# Substitutions in an antibody Fv modelled against a PRC-barrel domain protein

The target is a PRC-barrel domain containing protein from unclassified Alphaproteobacteria.

Target sequence: MPSAKLRAATILHAFERAEAELVGKAVVLTDGKAGTVESVSLDELHGLRISIAGHDGKWPVSTIKLVQK

Starting Fv, numbered sequentially along each chain: VH: EVQLQQSGAELVRPGALVKLSCKASGFDITNFYIHWVKQRPEQGLEWIGRINPKDGDTIYDPKFQGKASITADTSSNTAYLQLSSLTSEDTAVYYCARSLLALPSAIFNYWGQGTSVTVSS VL: DIQMTQSPASLSVSVGETVTITCRASENIDDDLAWYQQKQGKSPQLLVYAADYLRDGVPSRFSGSGSGTQYSLKINSLQSEDFGNYYCQHAGDSPPLTFGGGTKLEIK

Predicted structure:
Amino acid sequence: MPSAKLRAATILHAFERAEAELVGKAVVLTDGKAGTVESVSLDELHGLRISIAGHDGKWPVSTIKLVQK
Amino acid sequence: EVQLQQSGAELVRPGALVKLSCKASGFDITNFYIHWVKQRPEQGLEWIGRINPKDGDTIYDPKFQGKASITADTSSNTAYLQLSSLTSEDTAVYYCARSLLALPSAIFNYWGQGTSVTVSS
Amino acid sequence: DIQMTQSPASLSVSVGETVTITCRASENIDDDLAWYQQKQGKSPQLLVYAADYLRDGVPSRFSGSGSGTQYSLKINSLQSEDFGNYYCQHAGDSPPLTFGGGTKLEIK
């Protein structure tokens, strides 16, 4: 049974990985909106989300694709 | 490119006041606690306090009550440490660091490069 | 307030040796413990969090262990880049947050 500490450690690991992979990268959303990831955030209710330079709003990490070379 | 960029070295006289800055890039400070840590020459680390930039709430080590004041400006994504009534005991390197606000543990996964404050008469 | 007692204060060892640094908390801290490395002239860097979780990018020769009031950082097969200062930290939800006194790891 994972402890509260184990759960917190797992969340930090996932957050750091998402931040390292996404910040500064070009992405495309499912609605075709594109841009450079400005930040990653963690919301207790909504989980991992991103902001995109030049666009208002935050998007779930699950809705983005990295731009291929 | 998560980064905490601190302001430059300060050379100041006793009794003066100094305000140090810590500018974040690659993340929004309103999702983190910003902490300040003191390190005197050849000595260890002392936690000064932290701010929640979302609501401005601060907590300090009692040792630094009345000495340190932590603020944040969310529009510039910057946290500040103000030190008042400087003495030679305040000569140190001061670091900012972040911890994830959504977690109950204060794990400092990114640190600024440090700002040297020298108090000399 | 929670006091963190770190030992040894300094240690002189050779490349290739195995080192253990210990940290004792004045009361149970429920694995709310982090380890930091600080090389000379640099800011501290996170190595281990939650007592035994190794941060991504930290070499596997580092490991954390312990529970309750007793915690350790172990460095297997020391490399030349591992010399510097090490700090444990109480990272709990009960401010003030406190650091151990540090361990200076020097080349012999």

All structures and effects on binding are presumably sensible estimates from structure prediction, and none is a measurement.

## VL Tyr53 to Asp

Changing VL Tyr53 to Asp in CDR-L2 is predicted to weaken binding relative to the starting Fv, the initial template. The ring packs against target Ala9, whereas the short carboxylate only grazes Ala9 and His13. New contacts from VL Tyr49 and Arg55 apparently cannot compensate.

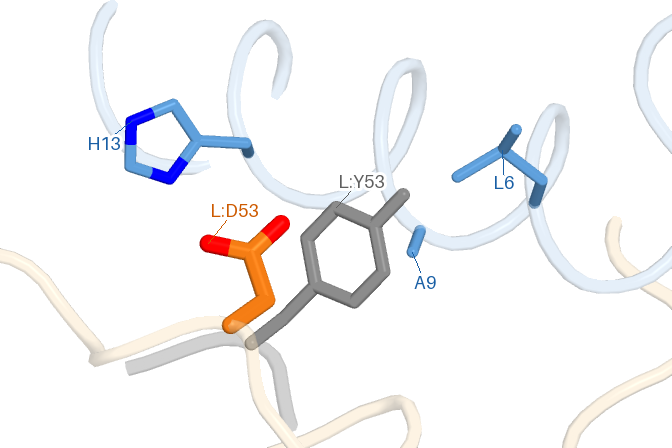
VL Tyr53 to Asp beside target Ala9 and His13, with the old side chain gray, the new orange and target residues blue. The close-ups each come from a single predicted structure, whose polar contacts are dashed; the discussion ignores those that don't recur across predictions.

## VL Ala91 to Ser and Gly92 to Leu

Together, VL Ala91 to Ser and Gly92 to Leu leave predicted binding essentially unchanged. Neither CDR-L3 position touches the target consistently, before or after, and the template stays.

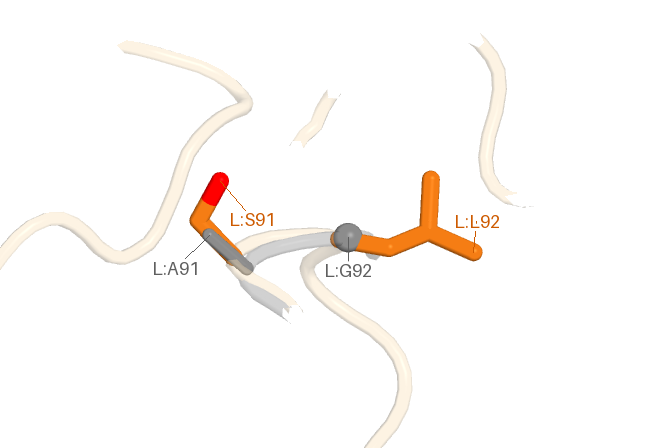
VL Ala91 to Ser and Gly92 to Leu, with no target residue near enough to draw.

## VL Tyr49 to Ser

VL Tyr49 to Ser is predicted to impair binding. This framework tyrosine lies against target Ala9 and Leu12, a nonpolar patch that serine is probably too small to cover. The new complex cannot be modelled with confidence.

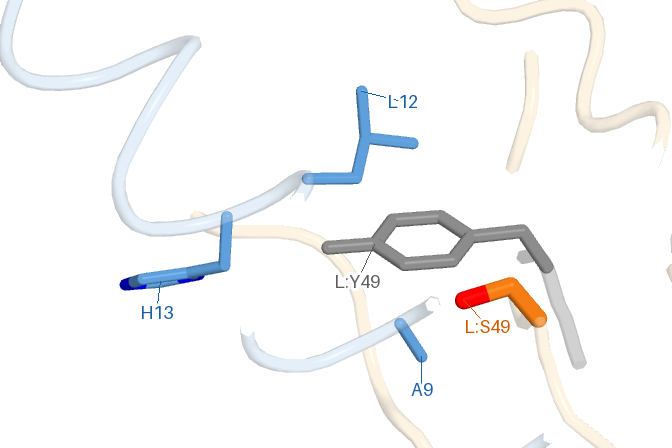
VL Tyr49 to Ser near target Ala9, Leu12 and His13.

## VH Leu103 to His and VL Tyr53 to Val

Pairing VH Leu103 to His with VL Tyr53 to Val is predicted to weaken binding. In CDR-H3, histidine keeps leucine's contact with target Ile11 and hydrogen-bonds to the Ala8 backbone, but loses Leu12. Valine still meets target Ala9. Poorer nonpolar packing may be responsible, though either substitution could contribute.

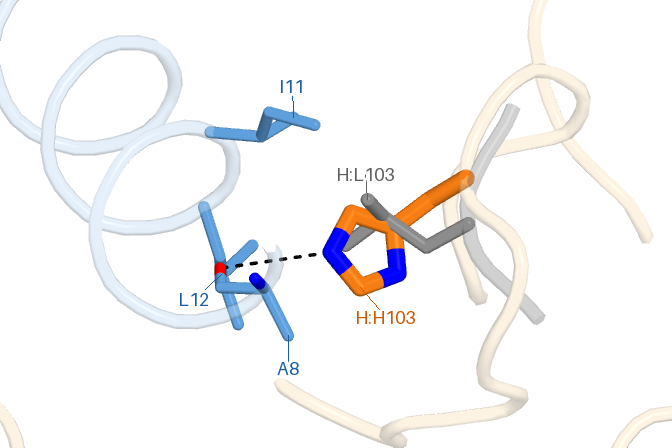
VH Leu103 to His beside target Ala8, Ile11 and Leu12.

## VH Asn31 to Asp

VH Asn31 to Asp, in CDR-H1, is predicted to strengthen binding and becomes the template. Asparagine merely rests against target Ser41. Aspartate adds a hydrogen bond to it and a salt bridge to target Lys58, which VH Asp28 now also engages. Since the side chains are similar in size, charge is the likely cause.

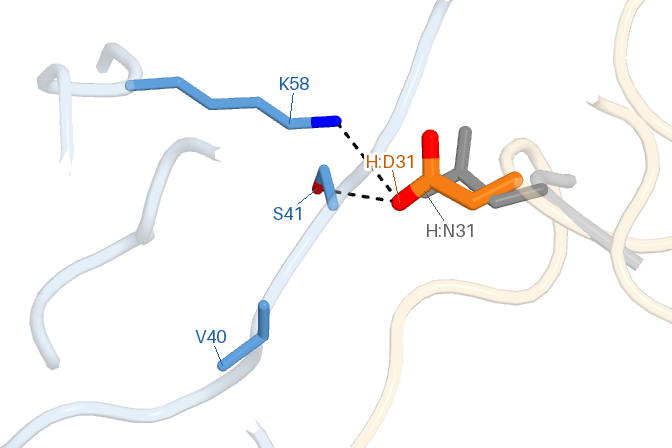
VH Asn31 to Asp with target Val40, Ser41 and Lys58.

## VH Arg98 to His

With VH Arg98 to His, binding is predicted to weaken sharply. This CDR-H3 arginine forms a salt bridge with target Glu19, which a shorter, mostly neutral histidine is unlikely to reproduce. No reliable bound arrangement emerges.

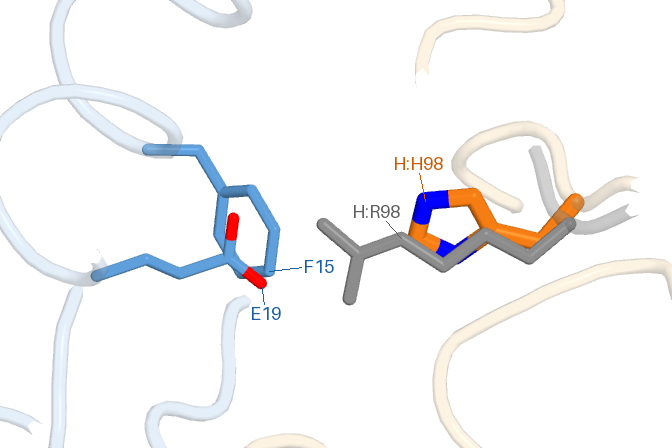
VH Arg98 to His near target Phe15 and Glu19.

## VH Asp31 to Arg

VH Asp31 to Arg is predicted to impair binding severely. Arginine still touches target Ser41 but forfeits the hydrogen bond and the salt bridge to Lys58. A positive charge near that lysine is presumably repelled, so the template keeps aspartate.

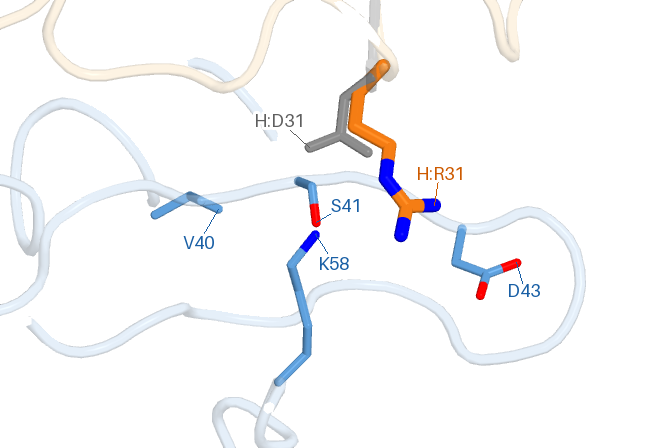
VH Asp31 to Arg among target Val40, Ser41, Asp43 and Lys58.

## VL Arg55 to Tyr and Asp56 to Tyr

Combining VL Arg55 to Tyr with Asp56 to Tyr in CDR-L2 is predicted to weaken binding greatly. VL Tyr55 contacts target Leu12 and hydrogen-bonds to Glu16, but arginine's salt bridge to Glu16 disappears, as does the packing of VH Asn109 there. VL position 56 is peripheral either way, making the lost charge pair the likelier, though unisolated, cause.

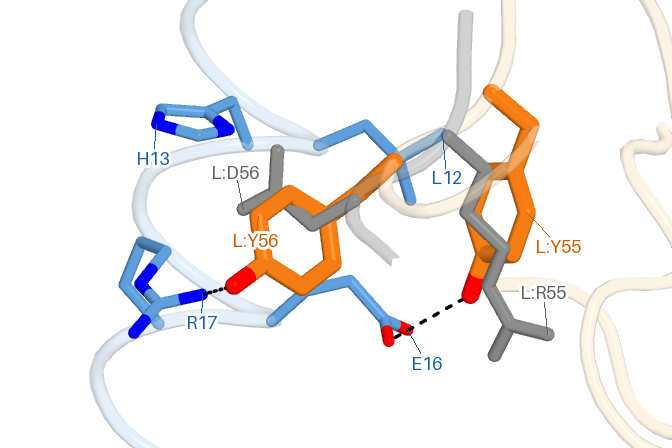
VL Arg55 to Tyr and Asp56 to Tyr beside target Leu12, His13, Glu16 and Arg17.

## VH Ala102 to Ser and VL Tyr53 to His

VH Ala102 to Ser with VL Tyr53 to His makes little difference to predicted binding, and neither is retained. Serine preserves the CDR-H3 contact with target Leu42, while histidine keeps target Ala9 but loses His13. Both replacements roughly conserve shape, which may explain the tolerance.

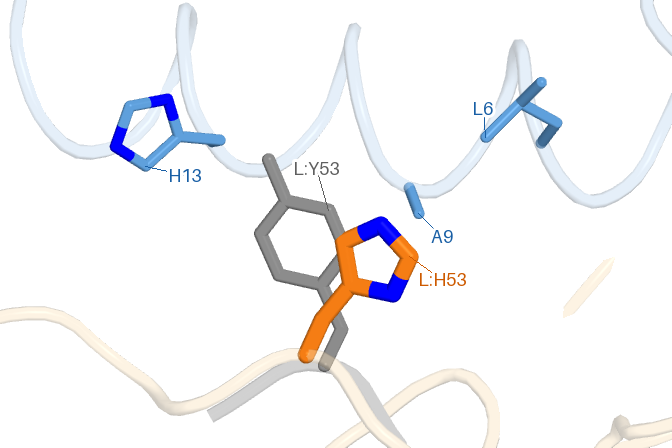
VL Tyr53 to His near target Leu6, Ala9 and His13.

## VH Leu103 to Ile and VL Tyr49 to Arg

Predicted binding holds about level with VH Leu103 to Ile and VL Tyr49 to Arg, so the template stands. Both positions lose target Leu12, but VH Leu100 picks it up. Isoleucine retains target Ala8 and Ile11, and arginine reaches His13 and hydrogen-bonds to the Ala9 backbone. Gains and losses may cancel.

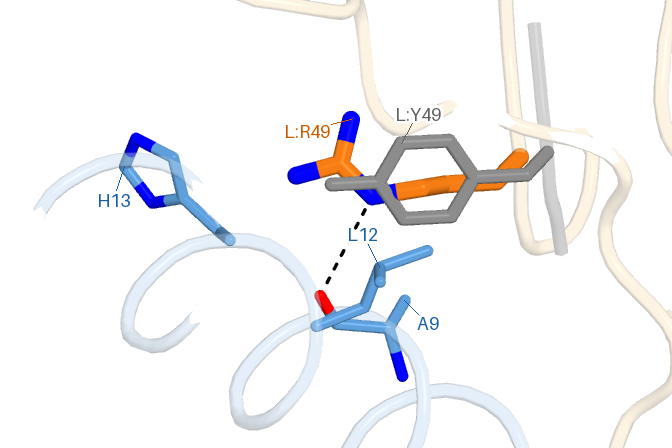
VL Tyr49 to Arg with target Ala9, Leu12 and His13.

## VH Arg98 to Tyr

VH Arg98 to Tyr is predicted to impair binding markedly. Tyrosine makes no lasting target contact, and although VH Tyr110 now hydrogen-bonds to target Glu19, the salt bridge is gone. VH Asp31 also loses target Lys58, and VH Ile107 loses Leu12, suggesting that the arginine helps position the wider interface.

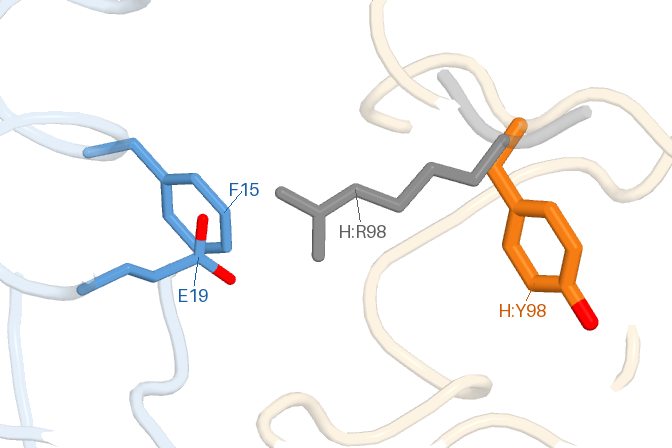
VH Arg98 to Tyr near target Phe15 and Glu19.

## VH Leu103 to Phe

For VH Leu103 to Phe, the prediction is weaker binding. Both side chains pack against target Ala8, Ile11 and Leu12, so local contacts do not explain it. Elsewhere, VH Asp28 loses its salt bridge with target Lys58, perhaps because the bulkier ring shifts the Fv.

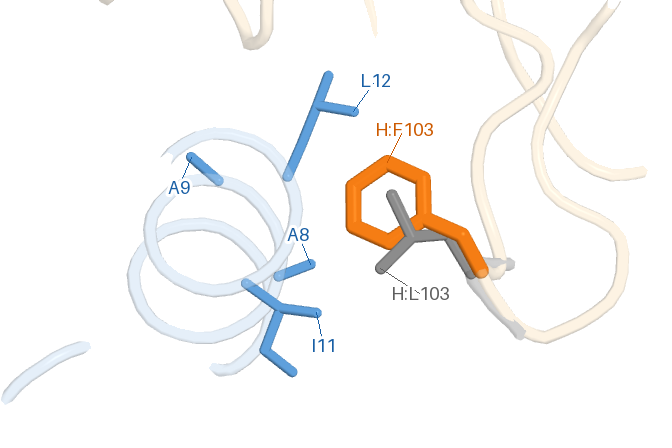
VH Leu103 to Phe against target Ala8, Ala9, Ile11 and Leu12.

## VL Tyr49 to Glu

VL Tyr49 to Glu is predicted to weaken binding. Glutamate keeps target Ala9 but loses Leu12, and its carboxylate probably suits this nonpolar patch poorly. A new salt bridge between VL Asp30 and target Lys5 appears insufficient to offset this.

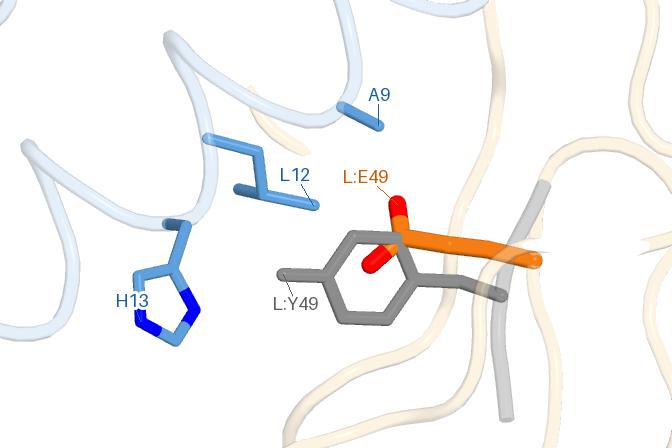
VL Tyr49 to Glu beside target Ala9, Leu12 and His13.

## VH Phe27 to Glu

Changing VH Phe27 to Glu in CDR-H1 is predicted to impair binding. Either residue only brushes target Glu19, Glu38 and Ser39, so contacts offer little explanation. Repulsion from those glutamates or lost support for the loop could contribute.

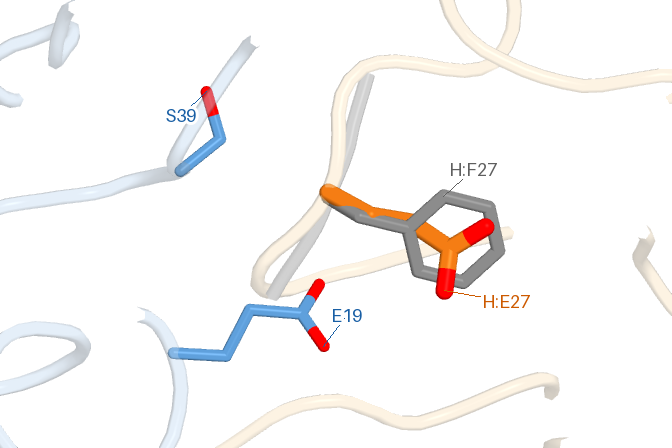
VH Phe27 to Glu near target Glu19 and Ser39.

## VH Gly26 to Tyr and VL Ala50 to Met

VH Gly26 to Tyr together with VL Ala50 to Met is predicted to improve binding, and this design becomes the template. In CDR-H1, tyrosine packs against target Val23, which glycine scarcely reaches. In CDR-L2, methionine extends alanine's contact with target Lys5 to Ala8 and Ala9, and VL Tyr53 also gains Lys5. Both plausibly bury more nonpolar surface, but their contributions cannot be separated.

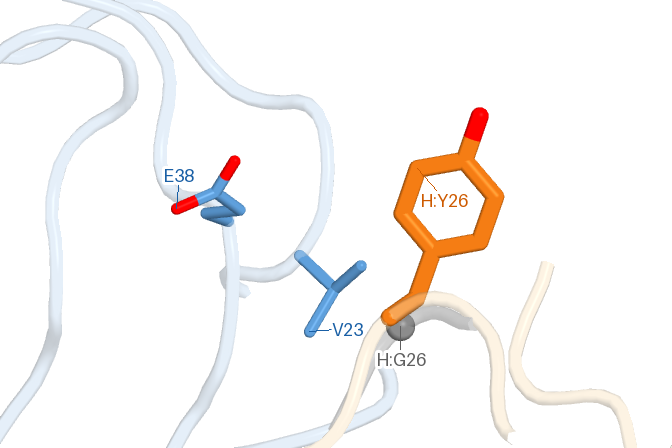
VH Gly26 to Tyr with target Val23 and Glu38.

## VH Asp28 to His and VL Tyr49 to Arg

The combination of VH Asp28 to His and VL Tyr49 to Arg is predicted to weaken binding. Histidine trades the CDR-H1 salt bridge with target Lys58 for hydrogen bonds to Glu38, Ser39 and Ser51, while VH Asp31 loses its hydrogen bond to target Ser41. Arginine keeps target Ala9 and Leu12 and adds His13. As it was tolerated in another pairing, CDR-H1 is the likelier source of the loss.

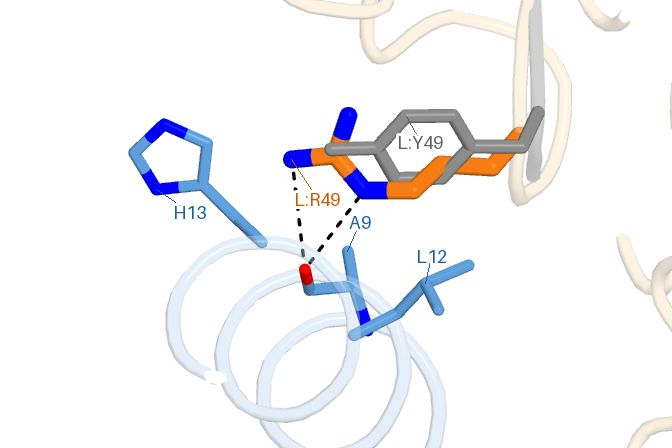
VL Tyr49 to Arg alongside target Ala9, Leu12 and His13.

## VL Asp52 to Glu

VL Asp52 to Glu leaves predicted binding much the same and is not adopted. The longer CDR-L2 side chain keeps the salt bridge to target Lys5 and adds packing against it, while VL Met50 loses target Ala9. Charge seems to matter more than length here.

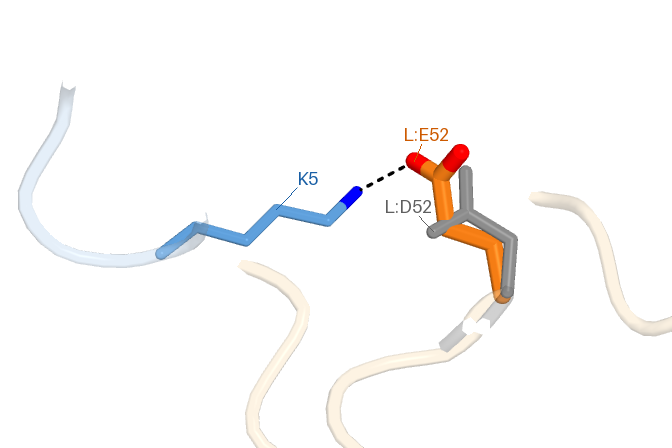
VL Asp52 to Glu with target Lys5.

## What the target asks of a binder

The best design carries VH Gly26 to Tyr, VH Asn31 to Asp and VL Ala50 to Met. It is predicted to bind far more strongly than the starting Fv, with moderate confidence in the modelled interface.

Final sequence: VH: EVQLQQSGAELVRPGALVKLSCKASYFDITDFYIHWVKQRPEQGLEWIGRINPKDGDTIYDPKFQGKASITADTSSNTAYLQLSSLTSEDTAVYYCARSLLALPSAIFNYWGQGTSVTVSS VL: DIQMTQSPASLSVSVGETVTITCRASENIDDDLAWYQQKQGKSPQLLVYMADYLRDGVPSRFSGSGSGTQYSLKINSLQSEDFGNYYCQHAGDSPPLTFGGGTKLEIK

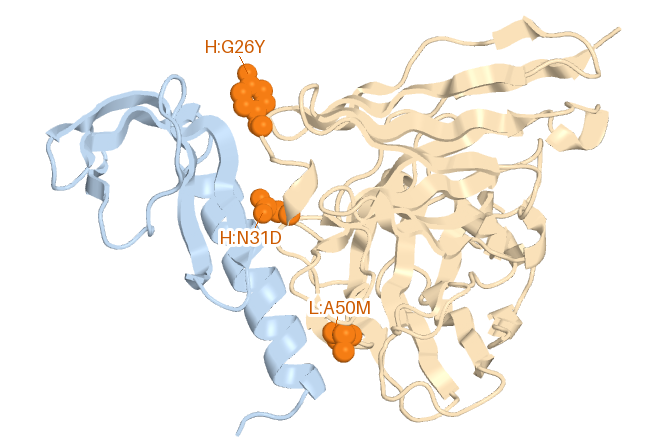
The final complex, with the target pale blue, the Fv pale orange and side chains differing from the start as orange spheres.

The predictions favor a nonpolar core bordered by complementary charges. VH Leu100, Leu103 and Ile107, with VL Tyr49, cover the helical face running from target Ala8 to Phe15, while VH Leu100 and Ala102 meet target Leu42. An aliphatic residue suits VH 103, and rings suit VL 49 and 53. At the edges, VH Tyr26 and VL Met50 are favored as a pair.

Target Glu19 calls for arginine at VH 98, and Glu16 probably for arginine at VL 55. Target Lys58 is best served by aspartates at VH 28 and 31, and Lys5 accepts either acid at VL 52.

The predictions argue against trading these salt bridges for neutral contacts, placing a positive charge at VH 31, introducing acids at VH 27, VL 49 or VL 53, shrinking VL 49 to serine, or enlarging VH 103 to phenylalanine.